User: The target is a winged helix-turn-helix domain-containing protein from Moraxella, possibly just one domain of it. Where does this nanobody sit on it?

Target: MTQNQQILDYLMAGNTITPLEALERFGCFSLAARVYELKNTHGKPIQSKLIELPNGKRCAQYWLDRDYIAITSLKDQMGVNGVKSV

Starting nanobody: QVQLQESGGGLVQAGGSLRLSCTTSGRTSSISALSWFRQAPGEEREFVGAIAVRIDFTYYADSVKGRFTISRDNAKNTFYLQMNSLKTEDTAVYYCAAIVSDDRGNPGDDITYWGQGTQVTVSS

Advisor: It covers a mostly helical stretch of the target from D65 to M78, along with the loop residue P45. Numbering runs sequentially along each chain, without an antibody scheme. All structures and binding effects here are computed, not measured.

User: What does F57W/I99V do to the nanobody?

Advisor: This candidate ranks far worse than the start. The binder's F57, in CDR2, lies against target P45 and Y68, while I99, in CDR3, meets A70, I71 and L74. The mutant has no reliable pose, and neither mutation can be singled out.

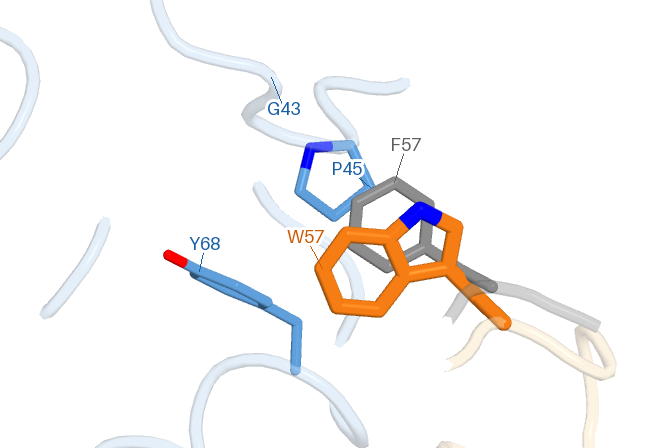
F57W beside target G43, P45 and Y68, with the old side chain gray, the new one orange and target residues blue. Dashes in these pictures mark polar contacts in a single prediction; a bond that most other predictions lack is treated as absent in the text.

User: And S32V/I55T?

Advisor: The predicted effect is negative. In CDR1, S32 only grazes target D67, and in CDR2, I55 rests on target D65. The replacements cannot be placed with confidence, leaving the cause open.

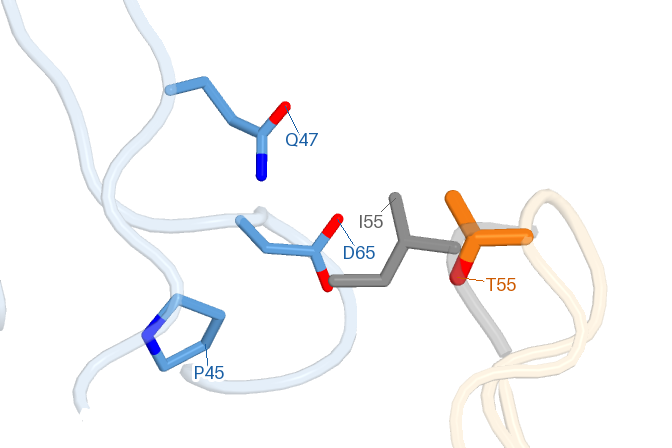
I55T near target P45, Q47 and D65.

User: What about D102S/T112P, both in CDR3?

Advisor: The modelled interface improves greatly, and this becomes the working design. Position 102 gives up a faint contact with target R66, and proline sits against target L74 as threonine did. Elsewhere, binder S32, S35 and A52 gain packing on target D67, I71 and Y68 respectively, while N106 loses its backbone hydrogen bond to R66. Proline may steady the loop, though either mutation could be responsible.

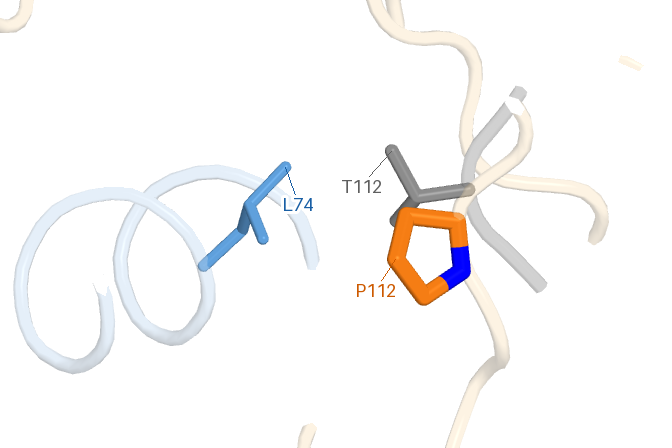
T112P next to target L74.

User: How does S32A/I55N fare on that background?

Advisor: It is expected to be a much weaker binder. The working design sets S32 against target D67, and I55 against P45 and D65. Losing a hydroxyl or a hydrophobic side chain might matter, but no dependable pose emerges to tell.

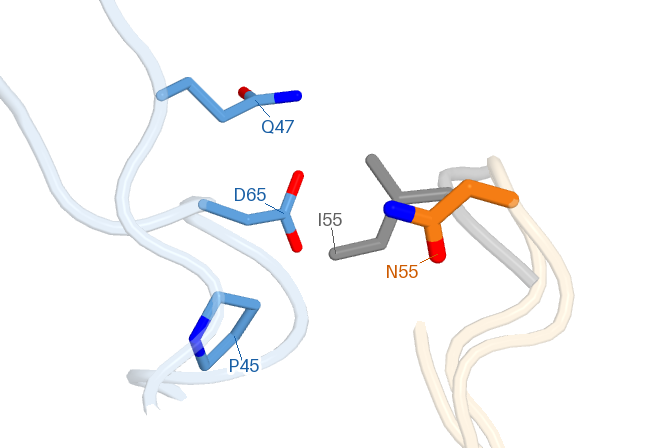
I55N laid onto the earlier design's pose, with target P45, Q47 and D65.

User: What happens with R104D?

Advisor: It ranks worse. R104, in CDR3, makes a backbone hydrogen bond to target R66, whereas aspartate finds no lasting contact. Binder D110 gains packing on target A70, but S35, A52 and I55 lose theirs on I71, Y68 and P45, suggesting that the change reaches beyond its own loop.

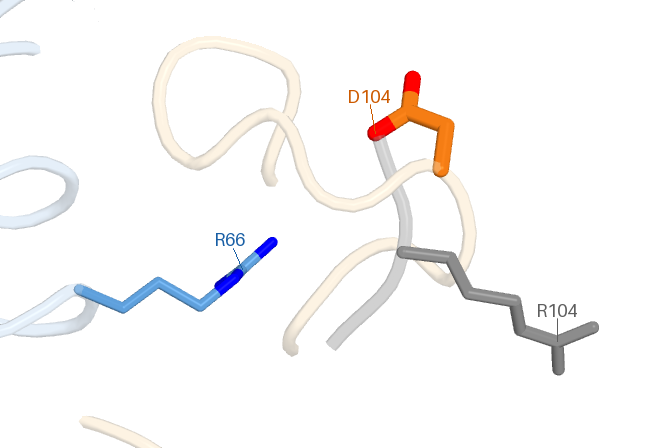
R104D beside target R66.

User: What comes of A50W/I55H in CDR2?

Advisor: The predicted effect is strongly negative. Binder A50 lies against target I71, and I55 against P45 and D65. Tryptophan may be too large for the space alanine fills, but the mutant's placement is uncertain and histidine could also contribute.

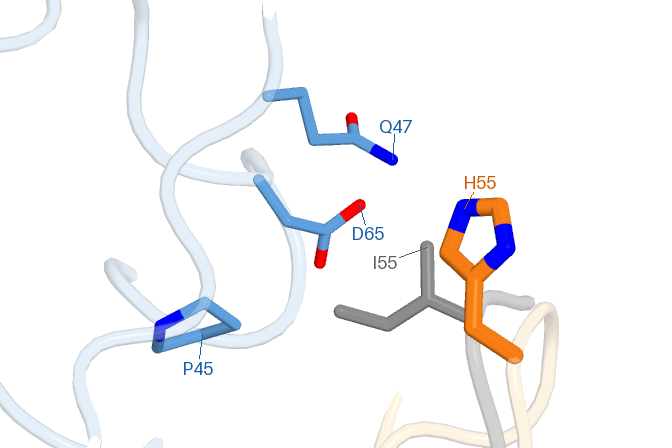
I55H superimposed on the earlier design's pose, with target P45, Q47 and D65.

User: And S101T?

Advisor: The modelled interface deteriorates. This CDR3 serine hydrogen-bonds to target R66, while threonine merely brushes R66 and D67. Both carry a hydroxyl, so the added methyl may spoil the bond's geometry.

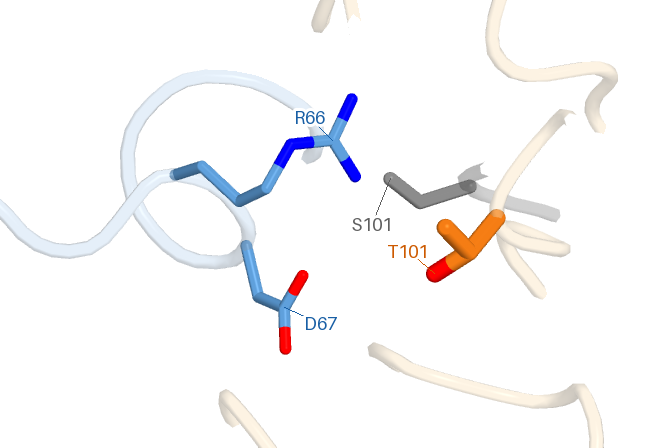
S101T near target R66 and D67.

User: How does S32I/L34I in CDR1 compare?

Advisor: It ranks far worse than the working design. Position 32 still meets target D67, now with a hydrocarbon that probably suits the acid poorly, and position 34 loses its slight touch on I71. Binder S35, A52 and I55 also come away from target I71, Y68 and P45. Either mutation could be behind this.

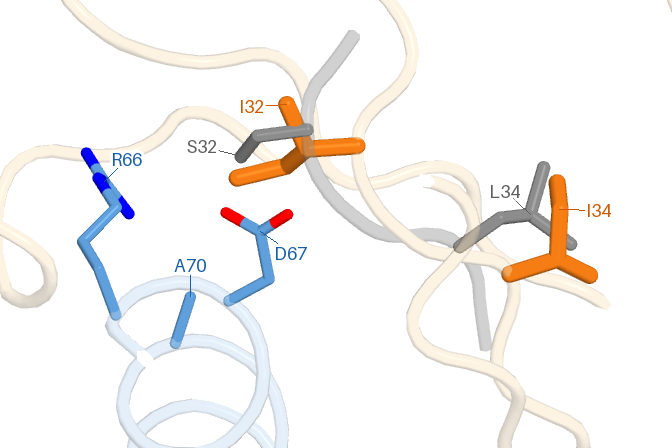
S32I/L34I with target R66, D67 and A70.

User: What about S32K alone?

Advisor: That candidate is expected to be a far weaker binder. Lysine could in principle pair with target D67, which serine contacts, yet no trustworthy pose results. Its length may outweigh any benefit from the charge.

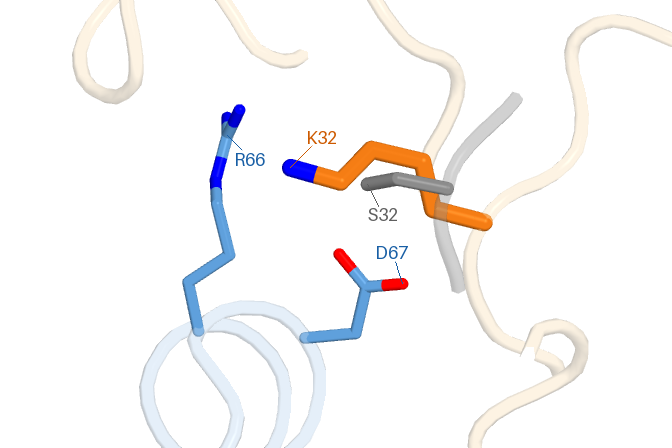
S32K beside target R66 and D67.

User: What does R54S/G105Y do?

Advisor: The modelled interface deteriorates sharply. In CDR2, R54 holds target D67 through packing, a salt bridge and a backbone hydrogen bond, while G105, in CDR3, makes a backbone hydrogen bond to R66. The mutations remove both a charge and a flexible glycine, and without a settled pose the new contacts are unknown.

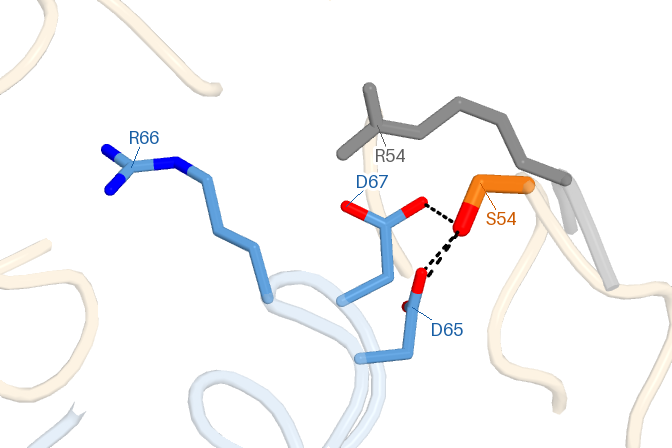
R54S near target D65, R66 and D67.

User: And Y59R/A97P?

Advisor: It ranks much worse. Y59, in CDR2, lies against target Y68 and K75 and hydrogen-bonds to T72, while A97, in CDR3, only skims I71 and L74. Losing the ring or constraining the backbone could be costly, but the mutant cannot be positioned reliably.

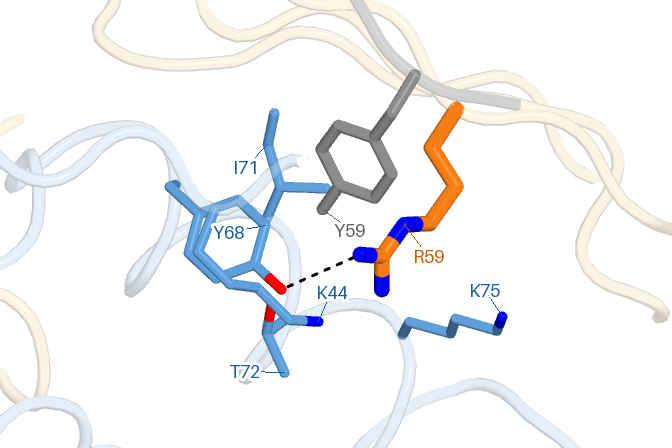
Y59R among target K44, Y68, I71, T72 and K75.

User: How does R54S/I99P turn out?

Advisor: The predicted effect is positive, and both mutations join the working design. Serine trades the salt bridge for hydrogen bonds to target D65 and D67, and proline keeps isoleucine's contacts with A70 and I71. Binder A33 shifts from target I71 to D67, while S32 and S35 lose packing on D67 and I71. Neither mutation earns sole credit, but serine is acceptable here, which casts suspicion on G105Y in the earlier pair.

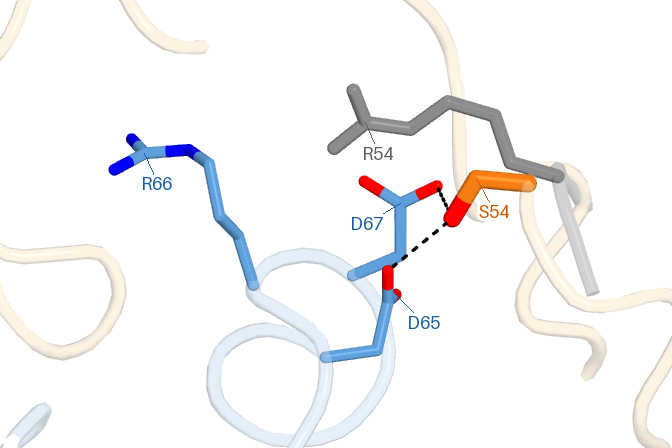
R54S with target D65, R66 and D67.

User: What about D110I?

Advisor: This is expected to be a stronger binder and becomes the working design. The CDR3 aspartate hardly reaches target R66 and A70, whereas isoleucine settles against A70, L74 and Q77, a largely nonpolar helix face that probably favors it. Binder P99, N106 and P107 gain contacts with target L74, A13 and G14 respectively, although G108 loses a backbone hydrogen bond to Q77.

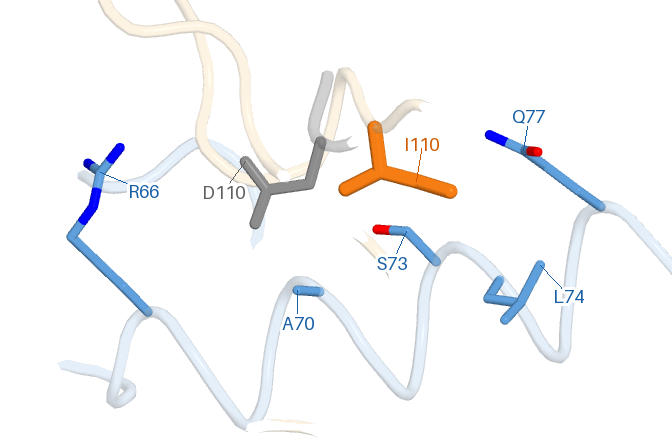
D110I beside target R66, A70, S73, L74 and Q77.

User: What follows from A52F/F57L in CDR2?

Advisor: The candidate ranks far worse. Phenylalanine at 52 adds target I71 to alanine's contacts with D67 and Y68, and leucine at 57 still meets P45 and Y68. Binder S35, F37 and W114 gain packing too. However, S54 loses its hydrogen bond to target D67, and Y59 loses both its I71 contact and its bond to the T72 backbone. The reshaped loop may displace these neighbours.

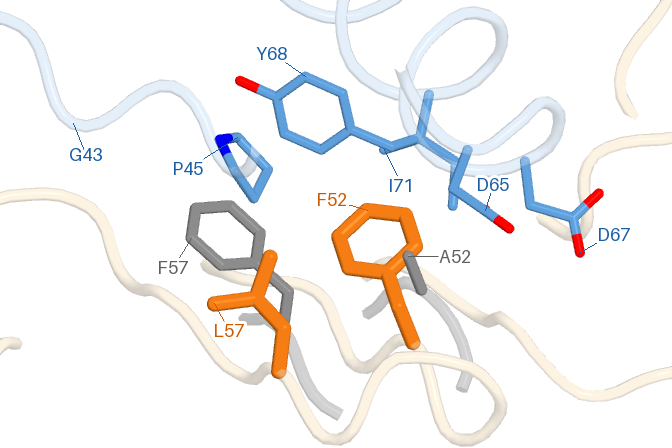
A52F/F57L with target G43, P45, D65, D67, Y68 and I71.

User: And F57D/P112L?

Advisor: The predicted effect is heavily negative, with no convincing pose. Aspartate is plausibly a poor substitute for a ring against target P45 and Y68, and leucine removes proline's rigidity beside target L74. Their shares cannot be separated.

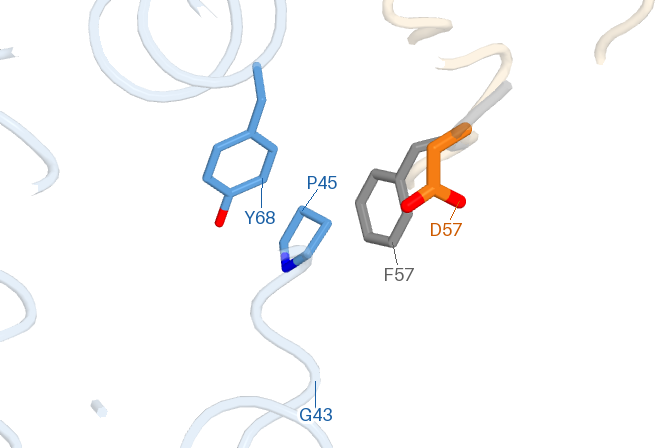
F57D near target G43, P45 and Y68.

User: How does S32I/G108A do?

Advisor: The modelled interface deteriorates. S32 now hydrogen-bonds to target D67, which isoleucine can only lean against. In CDR3, alanine at 108 grazes target I69, S73 and Q77 as glycine does, plus M12, while binder N106 leaves A13. The lost hydrogen bond is a plausible cause, though not an isolated one.

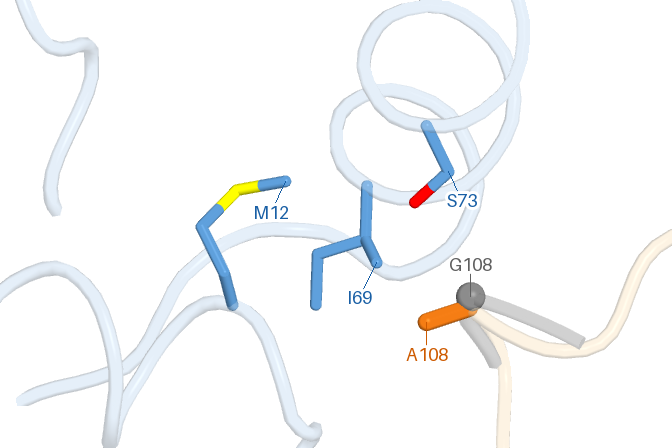
G108A beside target M12, I69 and S73.

User: What about I55L/I110L?

Advisor: It is expected to be a much weaker binder. Leucine at 55 retains target P45, Q47 and D65, but at 110 it keeps only A70, giving up L74 and Q77. Binder P99, N106 and P107 also lose packing on target L74, A13 and R66. This hints that side-chain branching matters at 110, without clearing I55L.

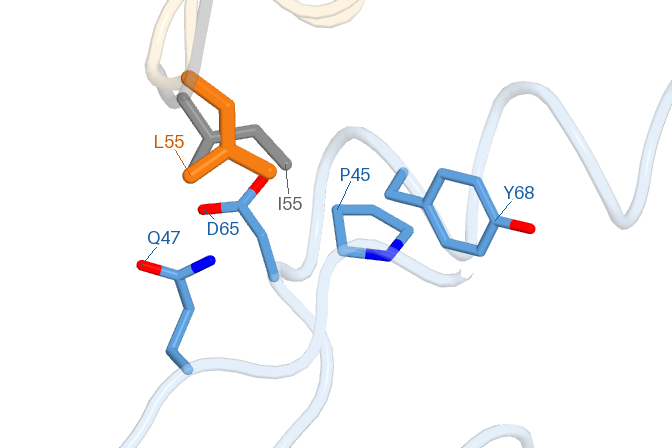
I55L near target P45, Q47, D65 and Y68.

User: Which design ranks best overall?

Advisor: The one carrying R54S/I99P/D102S/D110I/T112P. It ranks far better than the start, and its interface is predicted with confidence.

Final nanobody: QVQLQESGGGLVQAGGSLRLSCTTSGRTSSISALSWFRQAPGEEREFVGAIAVSIDFTYYADSVKGRFTISRDNAKNTFYLQMNSLKTEDTAVYYCAAPVSSDRGNPGDIIPYWGQGTQVTVSS

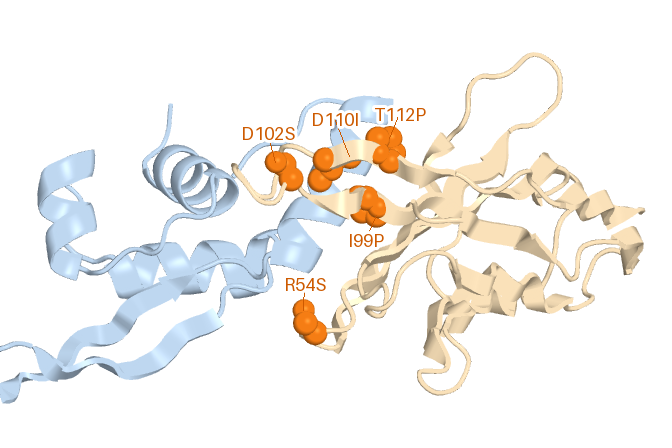
The whole final complex, with the target pale blue, the binder pale orange and side chains that differ from the start as orange spheres.

User: What does this target want from a binder?

Advisor: The predictions favor nonpolar cover along the target helix. Binder P99, I110 and P112 gather around target L74, A50 meets I71, and framework F37, R45 and W114 cover M78, with F47 on K75. Isoleucine at 110 is the only gain traced to a single mutation. Around target P45 and Y68, the favored side chains are the binder's hydrophobic I55 and aromatic F57 and Y59, although these are only ever changed alongside other positions.

At the target's acidic D65 and D67, the best design uses small hydrogen-bonding residues, S32 and S54. The predictions argue against lysine at binder position 32, threonine at 101 and aspartate at 104. More tentatively, because the mutations come in pairs, they disfavor hydrophobic residues at 32, leucine at 110, and large rings in place of A50, A52 or G105.